# Reading an antibody interface on the toxin PasT

PasT, also called RatA, is the ribosome association toxin of the RatAB toxin-antitoxin module in Pseudomonadota. The site considered here lies mostly on a helix near the end of the sequence.

Target sequence: MSSISRQAVVPYTPQEMFDLVNDVESYPRFLPGCRSAAVLERGDDEVKASVELAKGAVRKSFTTRNRLQRHKMIEMRLVEGPFRQLEGFWRFDALEDGRTRVALDLDFEFSSRLVRAVVGPVFHQVANSLVEAFVRRAREVYGVR

The starting binder is an antibody Fv with a heavy chain (HC) and a light chain (LC): VH: QVQLTESGPGLVAPSQSLSITCTVSGFSLTDYAVHWVRQPPGKGLEWLVVIFISGNTNYNSALKSRLSISKDNSKSQVFLKMNSLQTDDTAMYYCARGTDMAYWGQGTTLTVSS VL: DIELTQSPATLSVTPGDSVSLSCRASQSVSKELHWYQQKSHESPRLLIKYANQRASGIPSRFSGSGSGTDFTLSINSVETEDFGMYFCQQSHGARLTFGGGTKLEIK

Backbone model:
């Protein structure tokens, strides 16, 4: 079982940051290591999404079911992929000074030792950089504040 | 294939205004910010302005009273205007995509001379 | 605005030499520092983004390092096509700035 926990305080609203993270189809435009991304199903408070990671010859996809609390939280649970388990959540907490705390917590385990050796490096690289990547994306979308 | 192409008047008299256009293809202005950068002959690069995906802008502080930027997403065009031109505004003018400026146009030369 | 100071201003080398170019920021820019190459009569070319990430298509002889205020572009075994100008640029602030440049020239 591996865990990643990252956070940042940003000068954007919870809605602005939620909307960026929930726009899964945009991920290939700015996330290093993300080759493609698609929304497979979309409901009022639920999104089923697929993400393809690539580094060199390695290309692996995984699918999550994302449950939404609009502008507050996104809970991700594994549907399919090279994991024995994957779950995580994004939180978007308004601060008193008008800034937002954006936090990502992931817990995961690869389906085998071989899969971990092949997929692990690219997944760790992408996952550890996710919050930073979204902060940079927010600057490009909304401007520097 | 990502491409940016600058077009402008080439030669302009002092005190007049510059209007130059960056036409983009291979990407949407709803997906990336666009910057303007200039380079006087034999000198370094000077960042001028950015227009973000949202349409928000940031300007070079020394030039902001003379600059304006706008875009038309449907025409894939970004417009730069600069007023009160002087001879030291003579430069190559580039547009570039994204915060990391990975894609640049070929540039368009502006000469400010009487 | 955040000032970037590049040194040296000119670096004269023989092909095959390994070199380091310095960029120093007037305040921390975290990892928001990018390196460009510009050859005569060409547009700038992104080499390194975010301090240490090589851009697509850039040879492995180019590498970047640093964080905060002190940054280095390294070129291992300079090739004849590497001569030209090198600029650093920060994207940390609301207003972007470039360094003054380093000219890499043949000795």

Numbering is sequential along each chain. Antibody residues carry an HC or LC label, and unlabelled residues belong to the target. The site comprises helical Arg29, Glu132, Arg136, Arg137, Arg139, Glu140, Val141 and Tyr142, plus Gly143 and Val144 in a loop.

The structures and changes in binding are all computed predictions, not measurements. Each mutant is compared with the reference, the best design so far, which is initially the starting Fv.

## CDR-H3 and the light chain

What happens on changing HC threonine 99 to tyrosine?

Result: The mutant ranks worse. The threonine only grazes Glu140, and the much larger tyrosine merely brushes Arg139, Glu140 and Val144. The ring apparently adds bulk without finding a surface to rest on.

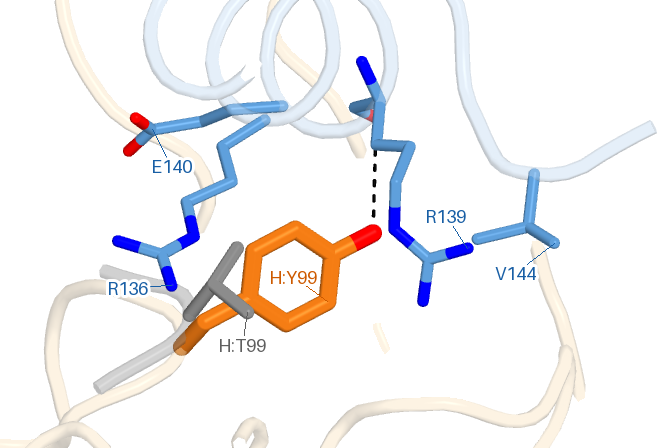
HC threonine 99 to tyrosine, old side chain in gray and new in orange, with the target's Arg136, Arg139, Glu140 and Val144 in blue. These views use one predicted model apiece and draw its polar contacts as dashes; the discussion ignores those that don't recur across predictions.

How does LC serine 91 to aspartate fare?

Result: The predicted loss is large. The serine residue has a backbone hydrogen bond to Arg139, whereas the mutant cannot be placed reliably on the target. Aspartate seems a natural partner for arginine, and there are no dependable contacts to explain the outcome.

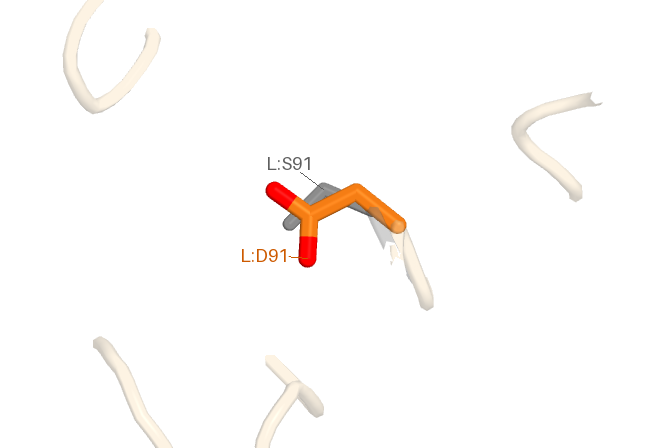
LC serine 91 to aspartate, with no target residue near enough to draw.

What about LC glutamate 32 to tyrosine?

Result: This mutant is expected to be a weaker binder. The glutamate forms a salt bridge with Arg136, though it sits near the like-charged Glu132. Tyrosine gives up both to lie against Arg139, and LC Ala94 loses contact with Val144. The salt bridge is probably worth more than the repulsion costs.

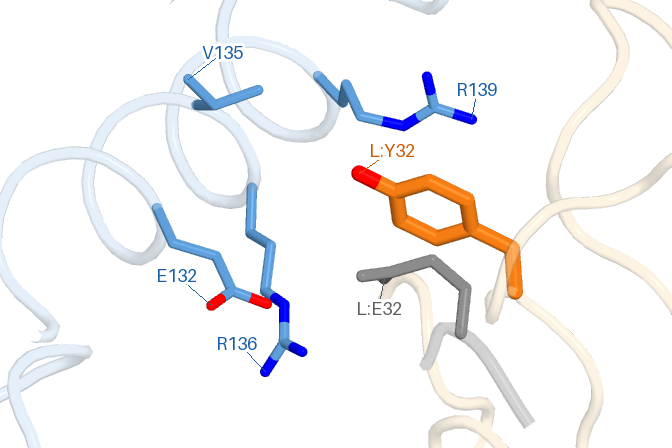
LC glutamate 32 to tyrosine, with Glu132, Val135, Arg136 and Arg139.

## CDR-H1, CDR-H2 and the other loops around the helix

What does HC tyrosine 32 to leucine do?

Result: The modelled interface deteriorates sharply. The tyrosine lightly touches Arg29 and Glu140, while leucine rests on Glu140 alone. HC Phe52 also comes away from Arg139, and LC Glu32 from Glu132, suggesting a shift that spreads beyond the substitution.

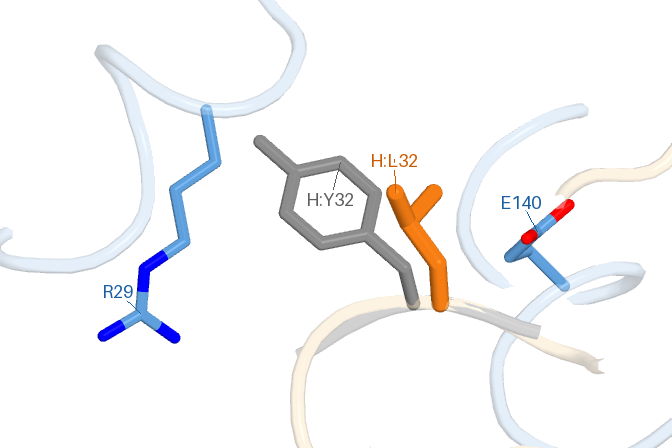
HC tyrosine 32 to leucine, with Arg29 and Glu140.

How do HC isoleucine 53 to proline, HC asparagine 56 to tyrosine and LC glycine 93 to arginine work together?

Result: The mutant ranks far worse, with no reliable binding position. In the reference, HC Ile53 lies against Glu140 and Val141 and shares a main-chain hydrogen bond with Glu140. HC Asn56 bonds to the Tyr142 backbone, and LC Gly93 skims Arg139 and Val144. Proline lacks a backbone NH and arginine adds charge near Arg139, but neither can be singled out.

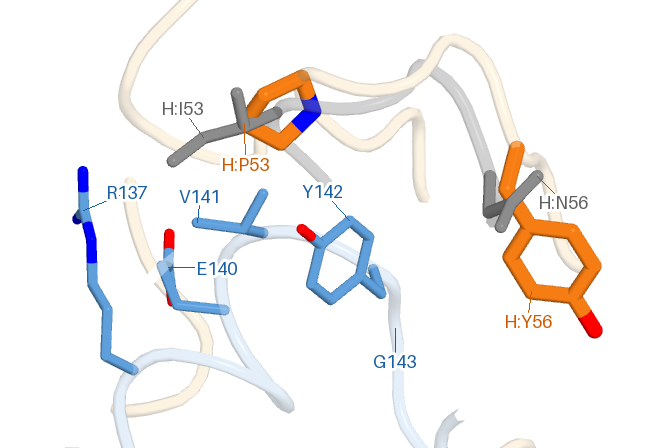
HC isoleucine 53 to proline and HC asparagine 56 to tyrosine, with Arg137 and Glu140 through Gly143.

What follows from changing HC phenylalanine 52, HC asparagine 56 and HC threonine 99 all to lysine?

Result: Binding is predicted to be much weaker, and the placement is again uncertain. The substitutions remove a ring that covers Arg139, Glu140, Gly143 and Val144, the amide that bonds to Tyr142, and a threonine grazing Glu140. So much positive charge may suit an arginine-rich site poorly, though the effects cannot be separated.

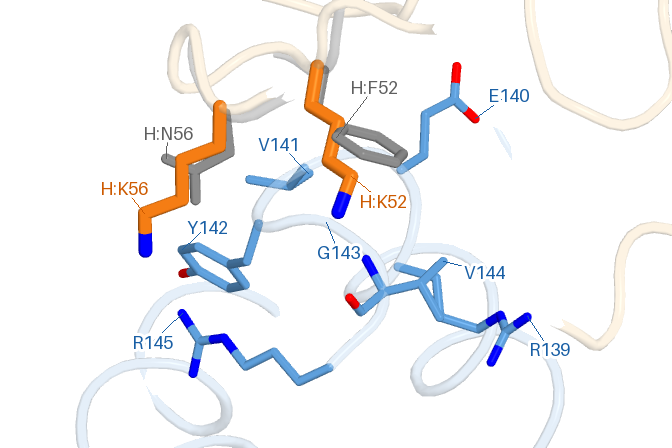
HC phenylalanine 52 and HC asparagine 56 to lysine, laid onto the reference pose, with Arg139 through Arg145.

Where does HC tyrosine 32 to serine land?

Result: It ranks worse. Serine keeps the faint contact with Glu140 but, like leucine, loses the one with Arg29. The ring may contribute more than its light touch suggests.

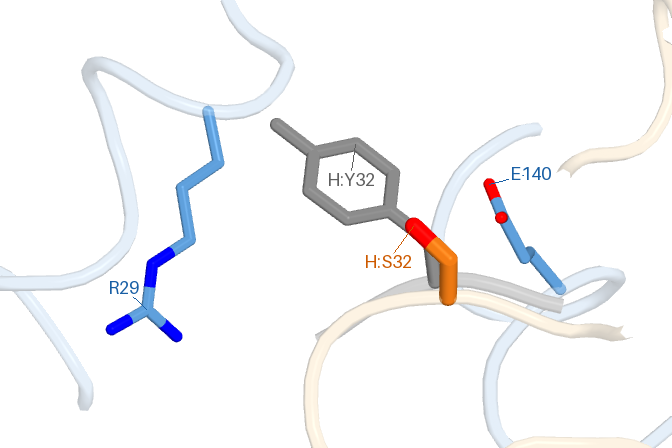
HC tyrosine 32 to serine, with Arg29 and Glu140.

What is the effect of LC glycine 93 to serine?

Result: There is a predicted loss. Both residues only skim Arg139 and Val144, so the contacts offer no explanation. The loop may rely on glycine's backbone freedom.

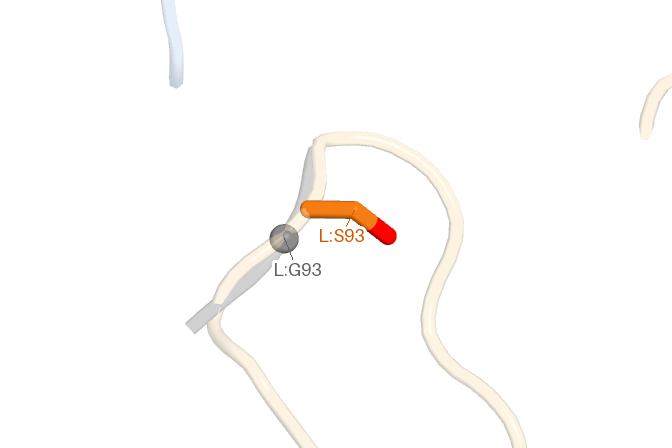
LC glycine 93 to serine, with no target residue within drawing range.

And HC tyrosine 32 to glutamine?

Result: This mutant is expected to be a far weaker binder. No trustworthy placement emerges to compare with the tyrosine's light contacts on Arg29 and Glu140. With hydrophobic, small and longer polar replacements all losing, the ring plausibly helps shape CDR-H1.

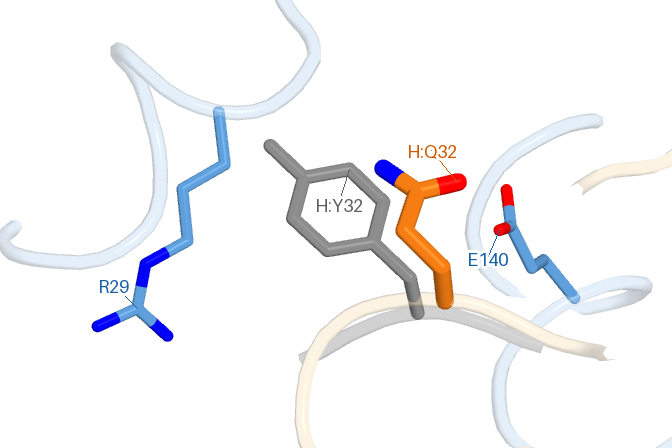
HC tyrosine 32 to glutamine, with Arg29 and Glu140.

What comes of HC aspartate 31 to tyrosine?

Result: The modelled interface deteriorates. Tyrosine still rests against Arg29 and keeps the backbone hydrogen bond to Arg137, but it cannot form the aspartate's salt bridge with Arg29. The missing charge is the likely cause.

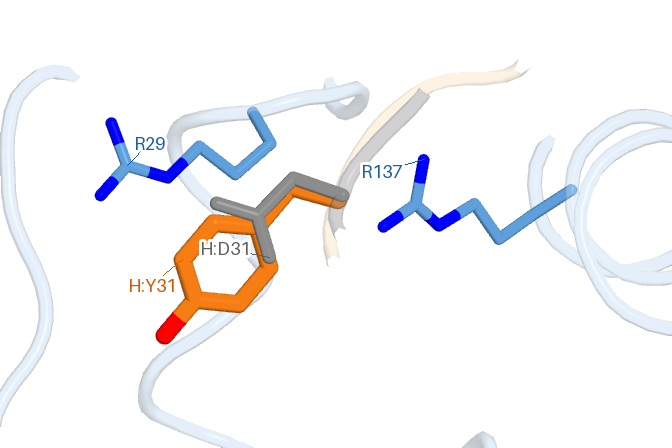
HC aspartate 31 to tyrosine, with Arg29 and Arg137.

## The end of the helix and its arginine face

How does HC serine 54 to lysine compare?

Result: The mutant is predicted to bind more tightly and becomes the reference. The main-chain hydrogen bond with Val141 stays, while the serine's additional bond to that backbone gives way to lysine lying along Val141. Lysine's long hydrocarbon stem probably suits the valine, and its positive charge may be welcome at a helix's C-terminal end.

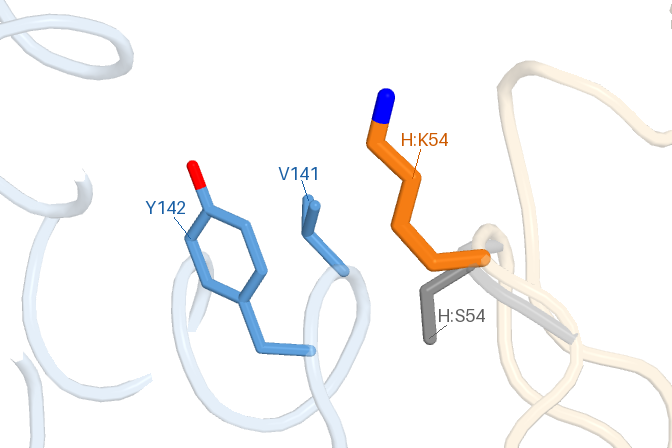
HC serine 54 to lysine, with Val141 and Tyr142.

What about combining HC isoleucine 53 to valine, LC glutamine 53 to glutamate and LC serine 91 to aspartate?

Result: The combination ranks worse. The shorter valine keeps its main-chain bond to Glu140 but now leans only on Val141. LC Glu53 still just grazes Arg136, and LC Asp91 keeps the backbone bond to Arg139, so neither acid gains a salt bridge. HC Thr99 picks up a hydrogen bond to Glu140, but HC Ala33 stops pressing on that residue and HC Asn56 loses its bond to Tyr142. The heavy chain's fit seems looser, with no single substitution clearly responsible.

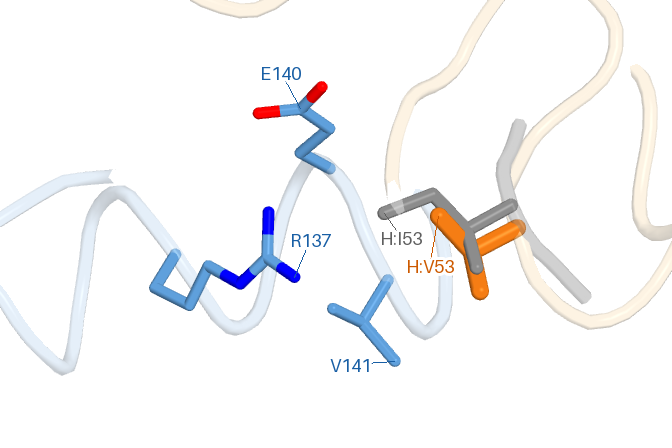
HC isoleucine 53 to valine, with Arg137, Glu140 and Val141.

What happens with LC histidine 92 to aspartate?

Result: A predicted gain makes this the new reference. Both residues have the same backbone hydrogen bond to Arg139, so the direct contacts do not account for it. Extra negative charge near the arginines may help from a distance.

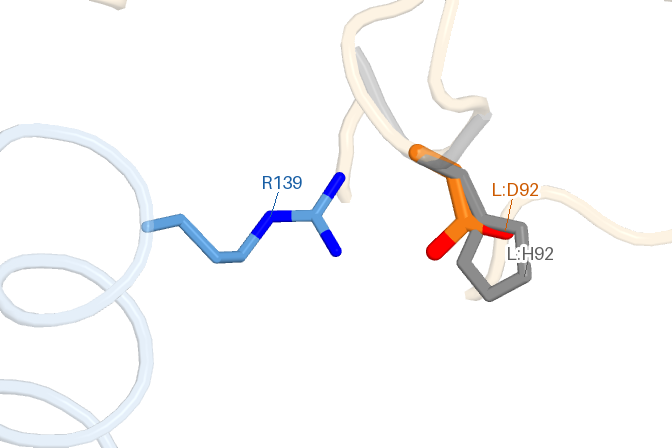
LC histidine 92 to aspartate, with Arg139.

How does LC glutamine 53 to glutamate do by itself?

Result: It is predicted to bind more weakly, even though a faint contact with Arg136 becomes a salt bridge. The contacts leave this unexplained. LC Glu32 pairs with Arg136 from the start, so another acid may add little.

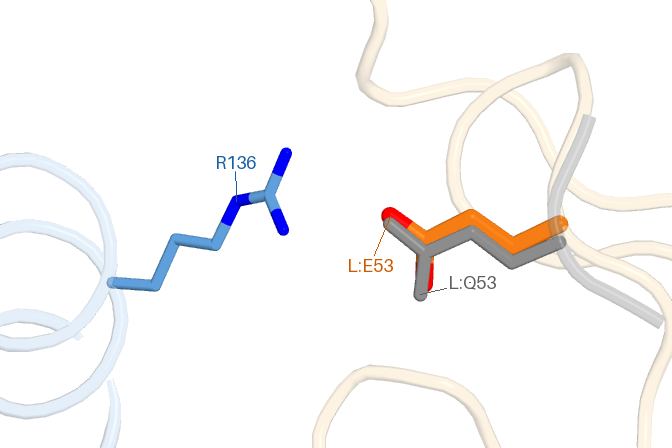
LC glutamine 53 to glutamate, with Arg136.

What do HC phenylalanine 52 to tyrosine, HC threonine 99 to leucine and LC serine 91 to aspartate do together?

Result: The modelled interface improves, and all three substitutions enter the reference. HC Tyr52 covers Arg139, Glu140 and Gly143 as phenylalanine does. HC Leu99 settles against Arg136 and Glu140, where threonine only grazes the latter. LC Asp91 adds a salt bridge to its backbone bond with Arg139, although LC Asp92 loses its own bond there and LC Ala94 leaves Val144.

The credit belongs to the set. LC Asp91 also appears in mutants that rank worse, so its value seems to depend on its surroundings.

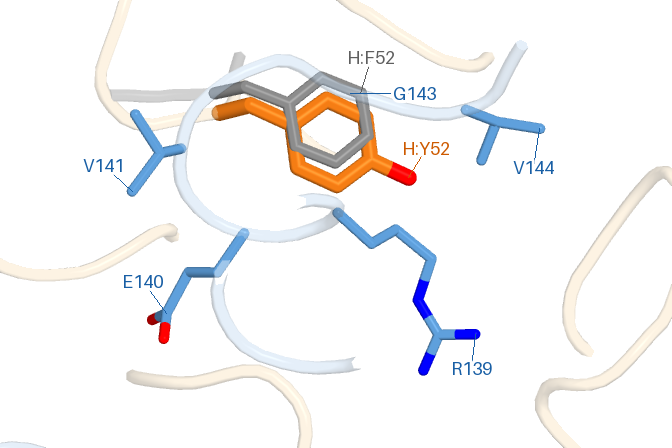
HC phenylalanine 52 to tyrosine, with Arg139, Glu140, Val141, Gly143 and Val144.

What does HC asparagine 56 to isoleucine bring?

Result: The mutant ranks worse. Asparagine rests against Tyr142 and hydrogen-bonds to its backbone, whereas isoleucine has no polar group and hardly reaches it. The exposed backbone appears to need a polar partner.

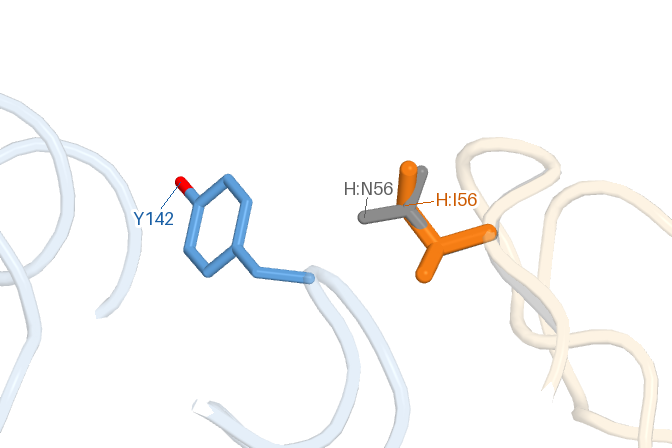
HC asparagine 56 to isoleucine, with Tyr142.

## The whole interface

The best design carries HC Tyr52, HC Lys54, HC Leu99, LC Asp91 and LC Asp92. It ranks far better than the start, and its interface is predicted with confidence.

Final sequence: VH: QVQLTESGPGLVAPSQSLSITCTVSGFSLTDYAVHWVRQPPGKGLEWLVVIYIKGNTNYNSALKSRLSISKDNSKSQVFLKMNSLQTDDTAMYYCARGLDMAYWGQGTTLTVSS VL: DIELTQSPATLSVTPGDSVSLSCRASQSVSKELHWYQQKSHESPRLLIKYANQRASGIPSRFSGSGSGTDFTLSINSVETEDFGMYFCQQDDGARLTFGGGTKLEIK

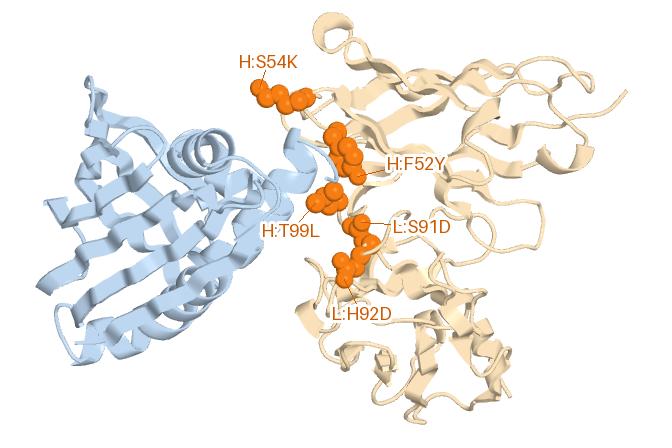
The final complex, target in pale blue and binder in pale orange, with side chains that differ from the start as orange spheres.

The predictions favor acids placed at the target's arginines: HC Asp31 at Arg29, LC Glu32 at Arg136 and Arg139, and LC Asp91 at Arg139, with LC Asp92 nearby. Placement matters, since LC Glu53 is disfavored and LC Asp91 ranks better only in the company of other substitutions.

Around Glu140 and Val141, they favor main-chain hydrogen bonds from HC Ala33, HC Ile53 and HC Lys54, backed by side chains that lie against the helix. The best design has an aromatic ring at HC position 52, leucine at HC position 99 and LC Tyr50 against Arg136, while the amide of HC Asn56 meets the Tyr142 backbone.

The predictions argue against replacing HC Tyr32 or LC Gly93, trading the salt bridges of HC Asp31 or LC Glu32 for rings, putting tyrosine at HC position 99 or isoleucine at HC position 56, and adding several lysines at once.